Tuning a nanobody against the ribosome maturation factor RimM

A protein surface that mixes nonpolar side chains with acidic groups and exposed backbone poses a double problem. A binder has to cover the greasy parts closely, yet leave each polar group with either water or a hydrogen-bonding partner. The site studied here, on ribosome maturation factor RimM from Eubacteriales, was such a surface. Nothing was tested at the bench: all structures and all effects on binding were computed predictions.

Target sequence: MTEYFELGRILKPQGIKGEVKLDAFTDGLSRFLDLEFVYFKKTEYERVDIENARIDARYAYLKLRGIDTRDDAEKLRGTLLYIDRAHAAKLPEGAFYIQDLIGCTVKDDTGKALGILQDILQNGAADVYVVKLEKGTCMFPAVGHIVLVRDIENGVITVDAQRLAEVAVYDI

Starting nanobody: QLQLVESGGGLVQAGGSLRLSCTASGSSSFVGWFRQGPGKEREFVAVIFEALGETYYVDSVKGRFTISRDNAKNTLYLQMNSLKSEDTAVYYCAALYYGPEIRQYWGKGTRVTVSS

Predicted starting complex, target first:
């Protein structure tokens, strides 16, 4: 299971006092107003405290401890920020973080390994799983009669072999 | 054996429009459109899943490209608007053929070049 989730990416400095403009990957920007810290990833995940946060319609703006000048903030351009699992948003029953699913082995119900879940396409009706095969990719709807089990603890997603064969799209 | 023939490619200026067509030689279920740019791997552009009744677009073409079909003509279309230089590629259609085994077939492709 994923221990740290990507929260957003620093786009640029904001002003001259070390504030950073963040492109958030989360659905709700107001979450940043309640966060006390985030993580940088270097060799390891390093906690950094949030001294102040503000948001507008599209972006979050964070003042991080130790980042006090525009030059300090500029060095952070492109940096990813993370949150740990314990502080990640609680999911509805039966829902999964995309980051927990990406990288899982996809197997069919006969035990045949297909590949690794590489991407998930979302358009509001149903998700589409994109699986990296030995050669090429496979795409299919992630609906209940096709995706049988999502075992994120063991990193395995099980699909119905027959139902998959009826709908799967290959680029090989 | 299923044959897919793409047409409608060509040279167009950035901001222009093209409409690609793909005609199938027999009974088939269209999958969608894919493209391969210079030095790049082939990628999906737009895919139809009939079971969902939904169409999926790669992010870079959302709002600009529209996939559609004409069952009477056994033809799949890709309307490409607001074309950009990064849309330059060979475009392929794909379809499932319902023979003794269900197989996915590819067209030979139609070239689209977008000049700036």
């Amino acid at each position: 299971m994923t221990e740290y989730f990507e929260l957003g990416r620093i786009l640029k400095p904001q002003g001259i006092k070390g504030e950073v403009k963040l492109d958030a990957f989360t659905d709700g920007l107001s979450r940043f107003l309640d966060l006390e810290f985030v993580y940088f990833k270097k060799t390891e995940y390093e906690r950094v405290d949030i001294e102040n946060a503000r948001i507008d319609a599209r972006y979050a703006y964070l003042k991080l401890r130790g980042i006090d000048t525009r030059d300090d903030a500029e060095k952070l351009r492109g940096t990813l920020l993370y949150i740990d699992r314990a502080h990640a948003a609680k999911l509805p029953e039966g829902a999964f973080y995309i980051q927990d699913l990406i990288g899982c082995t996809v197997k069919d119900d006969t035990g045949k390994a297909l590949g690794i879940l590489q991407d998930i396409l979302q358009n509001g009706a149903a998700d589409v799983y994109v699986v990296k095969l030995e050669k090429g990719t496979c795409m299919f709807p992630a609906v209940g009669h096709i995706v049988l089990v999502r075992d994120i603890e063991n990193g395995v997603i099980t699909v119905d072999a027959q139902r998959l064969a009826e709908v799967a799209v290959y680029d090989i | 054996q299923l044959q897919l023939v793409e047409s409608g490619g060509g040279l167009v200026q950035a901001g222009g429009s093209l409409r690609l067509s793909c005609t199938a030689s027999g009974s088939s279920s269209f999958v969608g459109w894919f493209r391969q740019g210079p030095g790049k791997e082939r990628e999906f552009v737009a895919v139809i899943f009939e079971a969902l009744g939904e169409t999926y677009y790669v992010d870079s073409v959302k709002g600009r490209f529209t996939i559609s079909r004409d069952n009477a003509k056994n033809t799949l279309y890709l309307q490409m608007n607001s074309l950009k230089s990064e849309d330059t590629a060979v475009y392929y259609c794909a379809a499932l053929y319902y023979g003794p085994e269900i197989r996915q077939y590819w067209g030979k492709g139609t070239r689209v070049t977008v000049s700036s």

Residues are numbered sequentially along each chain, not by an antibody scheme. In the starting model, nanobody residues F44, V47, F49, L52 and Y56 covered a patch that included target L121, V128, M139 and P141, while nanobody R42 formed a salt bridge with target D171. Each mutant was made from the best nanobody so far, called the parent, and compared with it.

1. The first mutant carried F49Y/G99D/E101G/R103K. F49 had rested against target V128, M139, F140, P141 and V169, while the other three residues had no lasting contact. The predicted complex was far less stable, and the parent was kept. The mutant could not be placed reliably on the target. Burying a tyrosine hydroxyl among nonpolar groups may have been costly, but the other mutations, which altered the charge and flexibility of a loop, could also have been responsible.

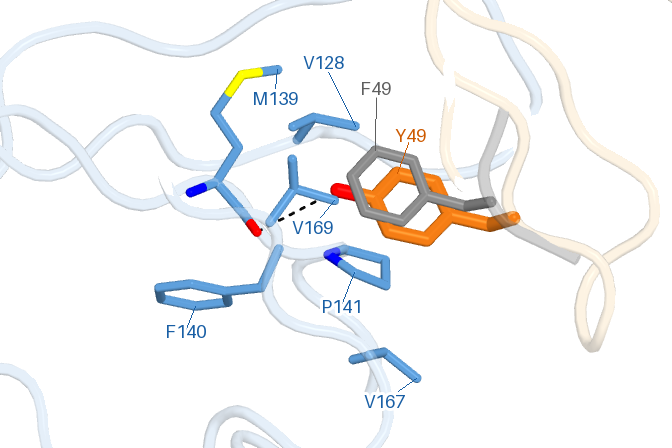
F49Y beside target V128, M139, F140, P141 and V169, with the old side chain gray, the new one orange and target residues blue. Each close-up shows one of several predicted models, with close polar atoms joined by dashes; only those that persist from model to model count as bonds in the text.

2. F49M/E54Y/Q104M changed the same phenylalanine along with E54, which touched target A125, and Q104, which hydrogen-bonded to the backbone of target Y170. The modelled interface became far weaker, with no dependable arrangement to inspect. Methionine is nonpolar but flexible, so it may have replaced neither the flat ring at 49 nor the hydrogen-bonding amide at 104.

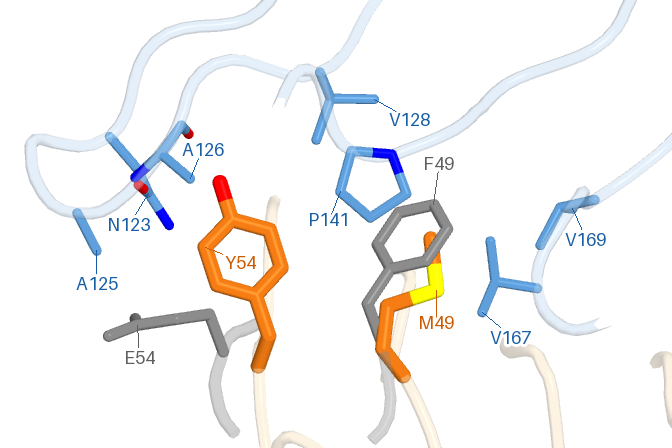
F49M and E54Y with target A125, V128, P141 and V169.

3. F49I/E54L/Y56P altered F49, E54 and a second aromatic residue. Y56 had lain against target L121, N123 and V128 and hydrogen-bonded to the backbone of target A126. The mutations were predicted to weaken binding greatly, and the new contacts were uncertain. Two rings were lost at once, and proline, which lacks a backbone NH, may also have distorted the nanobody locally.

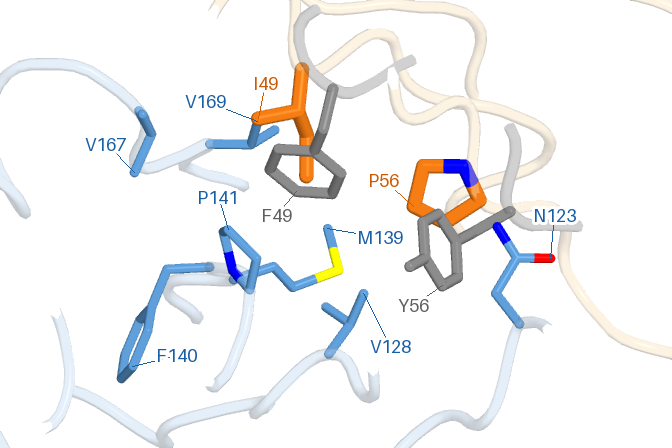
F49I and Y56P with target N123, V128, M139 and P141.

4. F49M/Y56I/Q104Y replaced both rings that met target V128, plus the glutamine that bonded to target Y170. In the prediction, this seemed to hurt binding badly, and no clear binding mode emerged. Positions 49 and 56 both received nonpolar side chains, which hinted that greasiness alone was not enough, although Q104Y clouded that inference.

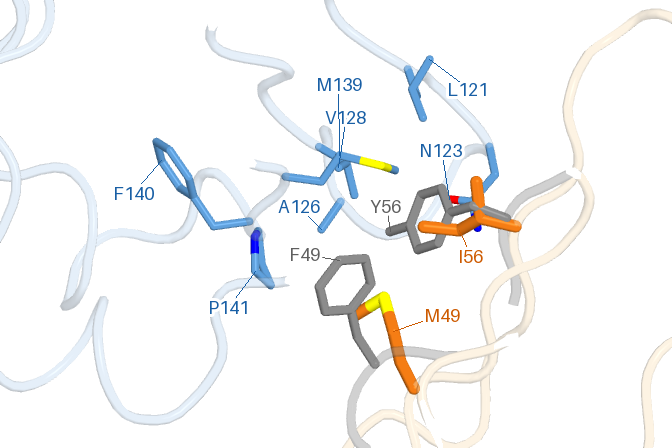
F49M and Y56I with target L121, N123, V128 and M139.

5. V47L/Y56W/Q104F enlarged three residues: V47 on target M139, Y56 beside target N123, and Q104 at target Y170. The nanobody's computed hold loosened sharply, leaving its position on the target unresolved. Keeping F49 was thus no guarantee. The bulkier side chains may have crowded the interface, and phenylalanine could not supply the glutamine's side-chain hydrogen bond.

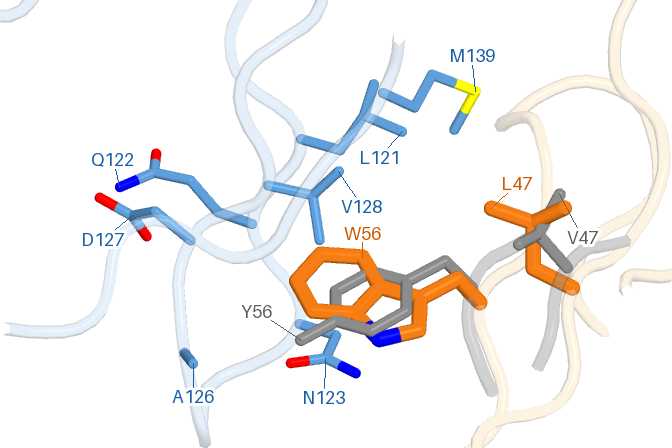
Y56W and V47L with target L121, N123, V128 and M139.

6. F49W/L52M/Q104I changed F49 and Q104 together with L52, which had leaned on target A126 and P141. Relative to the parent, predicted binding deteriorated severely. No trustworthy complex resulted. Tryptophan kept position 49 aromatic, but its larger ring may not have fitted, and the other two mutations could have added to the loss.

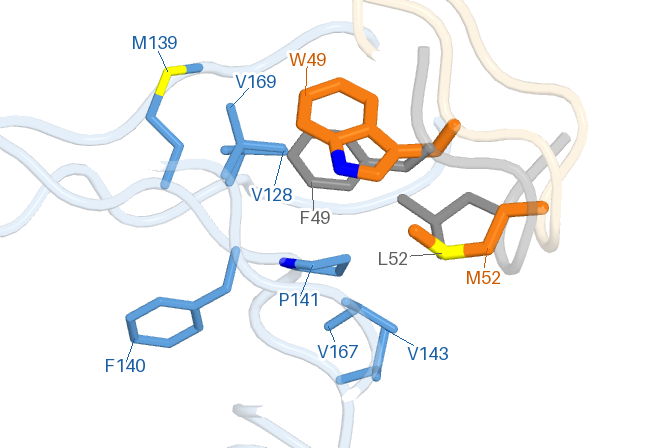
F49W and L52M with target V128, M139, P141 and V169.

7. V31M/L52V/T55A affected V31, which touched target V169, L52 on target A126 and P141, and T55, whose backbone hydrogen-bonded to target N123. The modelled complex was much less stable, and its geometry was too uncertain to interpret. One possibility was that valine, a carbon shorter than leucine, no longer reached far enough from position 52.

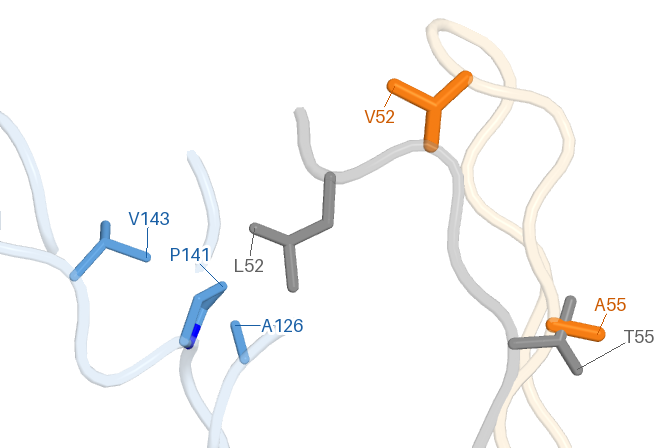
L52V and T55A with target A126, P141 and V143.

8. V47I/F49S changed two residues that shared target M139 as a partner. The interface was predicted to become far weaker, and the mutant found no convincing placement. Small, polar serine probably left much of the phenylalanine's nonpolar seat uncovered, though the extra bulk at 47 could not be ruled out as a cause.

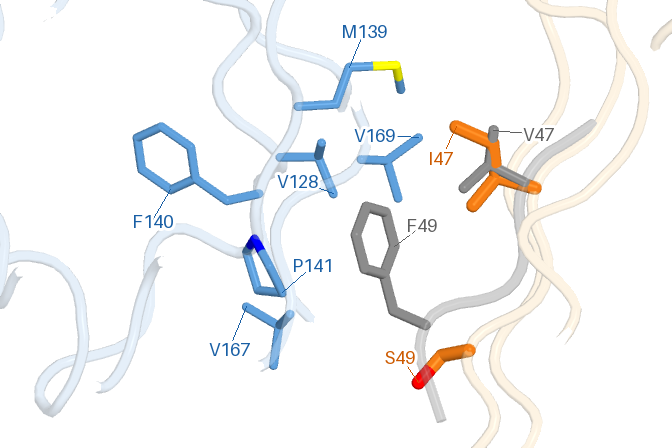
F49S and V47I with target V128, M139, F140 and P141.

9. F49L/E54L/Y56P resembled mutant 3, but with leucine in place of the ring that had met target P141 and V169. It greatly weakened computed binding, again without a reliable structure. Moving the side-chain branch at 49 brought no rescue, but the shared E54L/Y56P could have masked any difference between leucine and isoleucine.

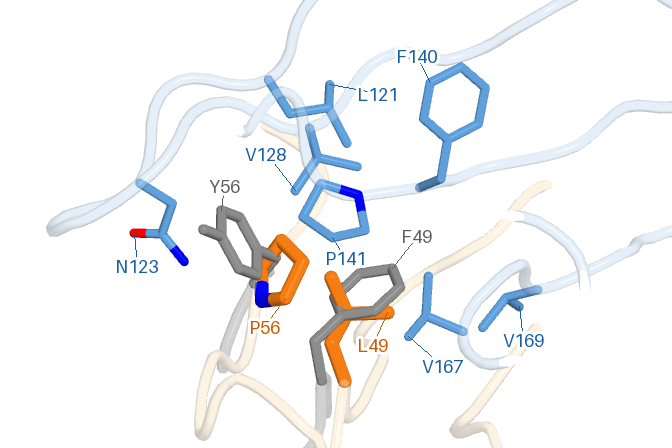
F49L and Y56P with target L121, N123, V128 and P141.

10. F49L/L52D/T55N/Y56W rewrote four residues whose partners included target N123, A126, V128 and P141. By the model's estimate, the set seemed very harmful to binding, and no new contacts could be assigned. Besides the reshaping of both aromatic positions, aspartate at 52 would have put a charge next to target alanine and proline, whose side chains could not compensate for its lost water.

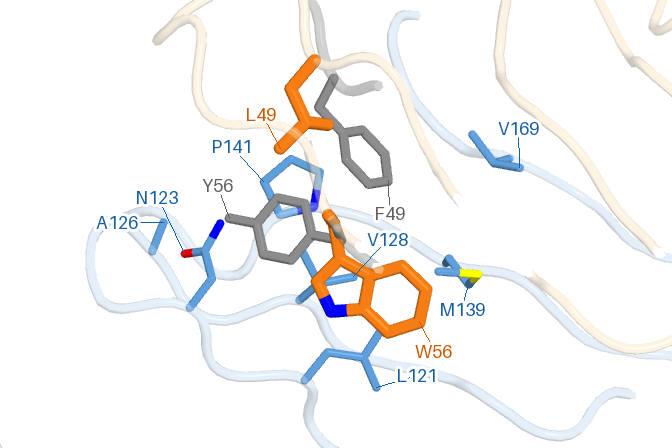
F49L and Y56W with target L121, A126, V128 and P141.

11. F49V/E54T/T55H replaced the ring on the nonpolar patch and the two residues that met target A125 and N123. The predicted hold loosened drastically, and the bound arrangement was unclear. Valine may have been too small to span the patch. The starting nanobody remained the parent.

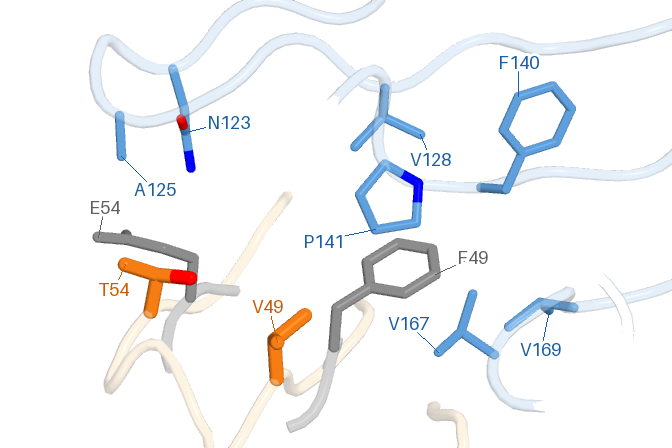
F49V and E54T with target N123, A125, V128 and P141.

12. A51I/L52I/I102P changed L52, on target A126 and P141, and two residues without a persistent contact. Relative to the parent, predicted binding improved, and this mutant took its place. I51 reached target V167, I52 kept the leucine's partners, and P102 made no regular contact. Elsewhere, nanobody V47 and Y56 picked up target V169 and G124, respectively, while nanobody T55 lost its backbone hydrogen bond. Extra nonpolar burial at 51 was a plausible reason for the gain, though proline might also have steadied its loop.

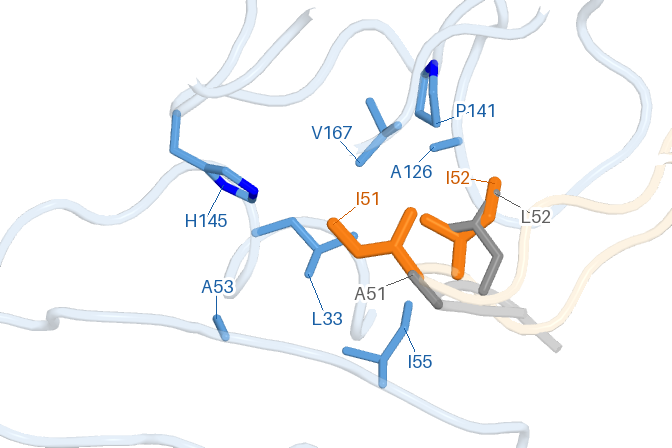
L52I and A51I with target L33, I55, A126, P141 and V167.

13. S28T/T55A/L96K/G99P altered four residues, none of which consistently touched the target in the new parent. The computed complex was more stable, so all four mutations were carried forward. K96 hydrogen-bonded to the backbone of target A168, A55 just grazed target N123, and T28 and P99 had no settled partners. Nanobody I51 added target P141, while nanobody V47 lost target V169. Lysine can donate a hydrogen bond to a backbone carbonyl, as a leucine side chain cannot, and proline restricts a loop that glycine leaves free. Either might have helped.

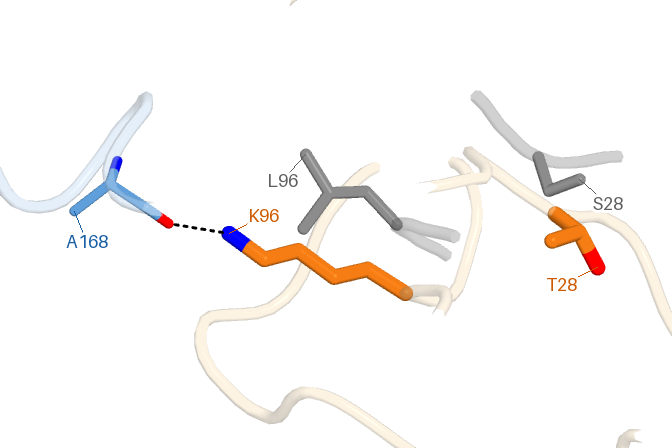
L96K and S28T with target A168.

14. I52L/P99G restored two starting residues. I52 had sat against target A126 and P141, whereas P99 had no fixed partner. The predicted interface became weaker, and the parent was retained. L52 touched the same two target residues, and G99 still had none. Nanobody E54 gained a hydrogen bond to the backbone of target A125, and nanobody Y56 lost its packing against target A126. These small shifts did not clearly explain the result. Isoleucine and proline both limit backbone motion more than their replacements, so one or both may have held the loops in a useful shape.

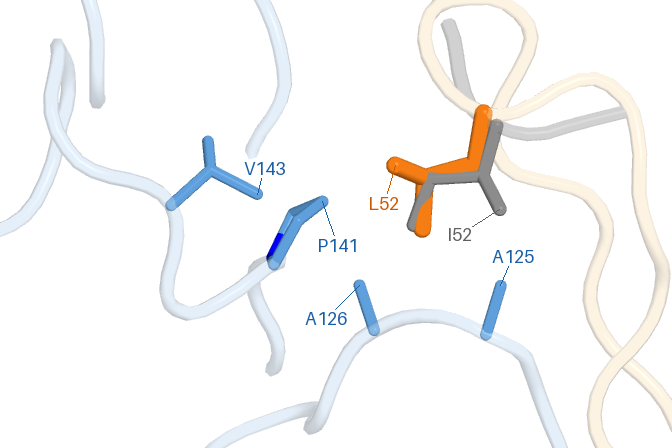
I52L with target A125, A126, P141 and V143.

15. Y56V/Y98R replaced two tyrosines. Y56 had contacted target L121, N123, A126 and V128 and bonded to the A126 backbone, while Y98 had no sustained contact. The pair improved predicted binding, and the mutant became the parent. V56 kept only target V128, and R98 found no steady partner. Nanobody V47 regained target V169, and nanobody E54 bonded to the backbone of target A125. With so much lost at 56, the contacts explained the gain poorly. Arginine may have offered longer-range attraction to this acidic region of the target, but it was not tried alone.

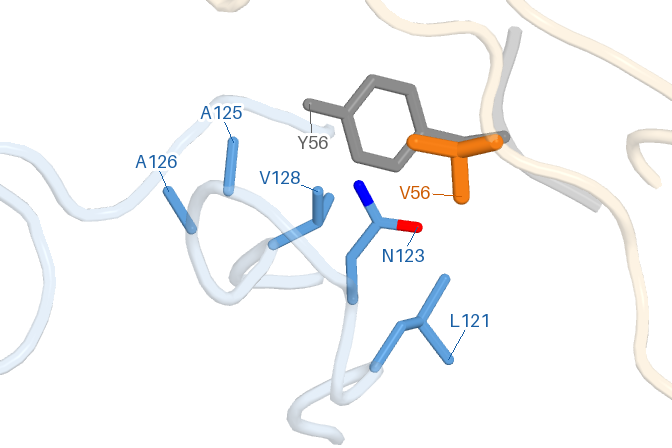
Y56V with target L121, N123, A126 and V128.

16. V31M/V56Y/Y97S changed V31 on target V169, V56 on target V128, and Y97, which had no stable contact. In the model, the combination seemed to help binding, and it was kept. Y56 recovered its earlier contacts and added a hydrogen bond to target N123, while neither M31 nor S97 engaged the target steadily. Nanobody S29 bonded to the backbone of target E166, and nanobody F30 and F34 met target V169. Meanwhile, nanobody V47 lost target V169, and nanobody F49 lost target M139 and F140. The tyrosine's blend of packing and hydrogen bonding probably contributed, as might the wider rearrangement. Since V31M and T55A had now both appeared in improved mutants, L52V became the likelier culprit in mutant 7, although the backgrounds differed.

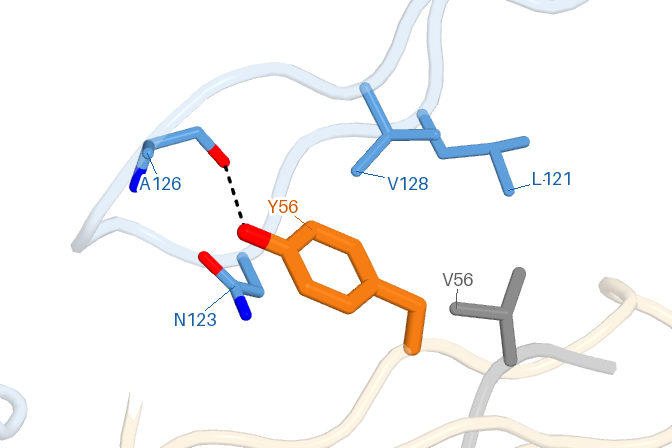
V56Y with target L121, N123, A126 and V128.

Mutant 16 was the best design overall and was predicted to bind far better than the start. It carried S28T/V31M/A51I/L52I/T55A/L96K/Y97S/Y98R/G99P/I102P, and its interface was modelled with confidence.

Final nanobody: QLQLVESGGGLVQAGGSLRLSCTASGSTSFMGWFRQGPGKEREFVAVIFEIIGEAYYVDSVKGRFTISRDNAKNTLYLQMNSLKSEDTAVYYCAAKSRPPEPRQYWGKGTRVTVSS

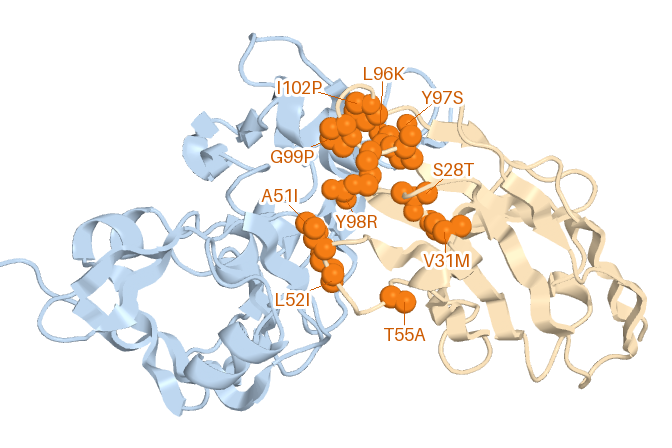
The whole final complex, with the target pale blue, the nanobody pale orange and side chains that differ from the start as orange spheres.

Against this target, the predictions favored a closely fitted nonpolar center. In the final model, nanobody F49 lay on target V128, P141, V167 and V169, and nanobody F44 on target L121 and M139. Isoleucine suited position 52, against target A126 and P141, and position 51, which now touched target L33 and paired its backbone with that of target I55. Tyrosine at 56 supplied both packing and hydrogen bonds around target N123 and A126, although valine was tolerated alongside Y98R.

Around that center, the favored design offered polar partners to the target's backbone: nanobody K96 to target A165 and A168, nanobody Q104 to target Y170, nanobody S29 to target E166, and nanobody E54 to target A57. Nanobody R42 kept its salt bridge with target D171, and the nanobody prolines at 99 and 102 ended up against target E166.

The predictions argued against replacing nanobody F49, exchanging E54 or Q104 for nonpolar residues, placing a short or charged side chain at 52, or putting proline or tryptophan at 56. Every such mutant fared far worse in the models, but each carried several mutations, so these cautions were inferred from combinations. What the predictions favored was keeping the central phenylalanine while adding nonpolar reach, hydrogen-bond donors and probably stiffer loops around it.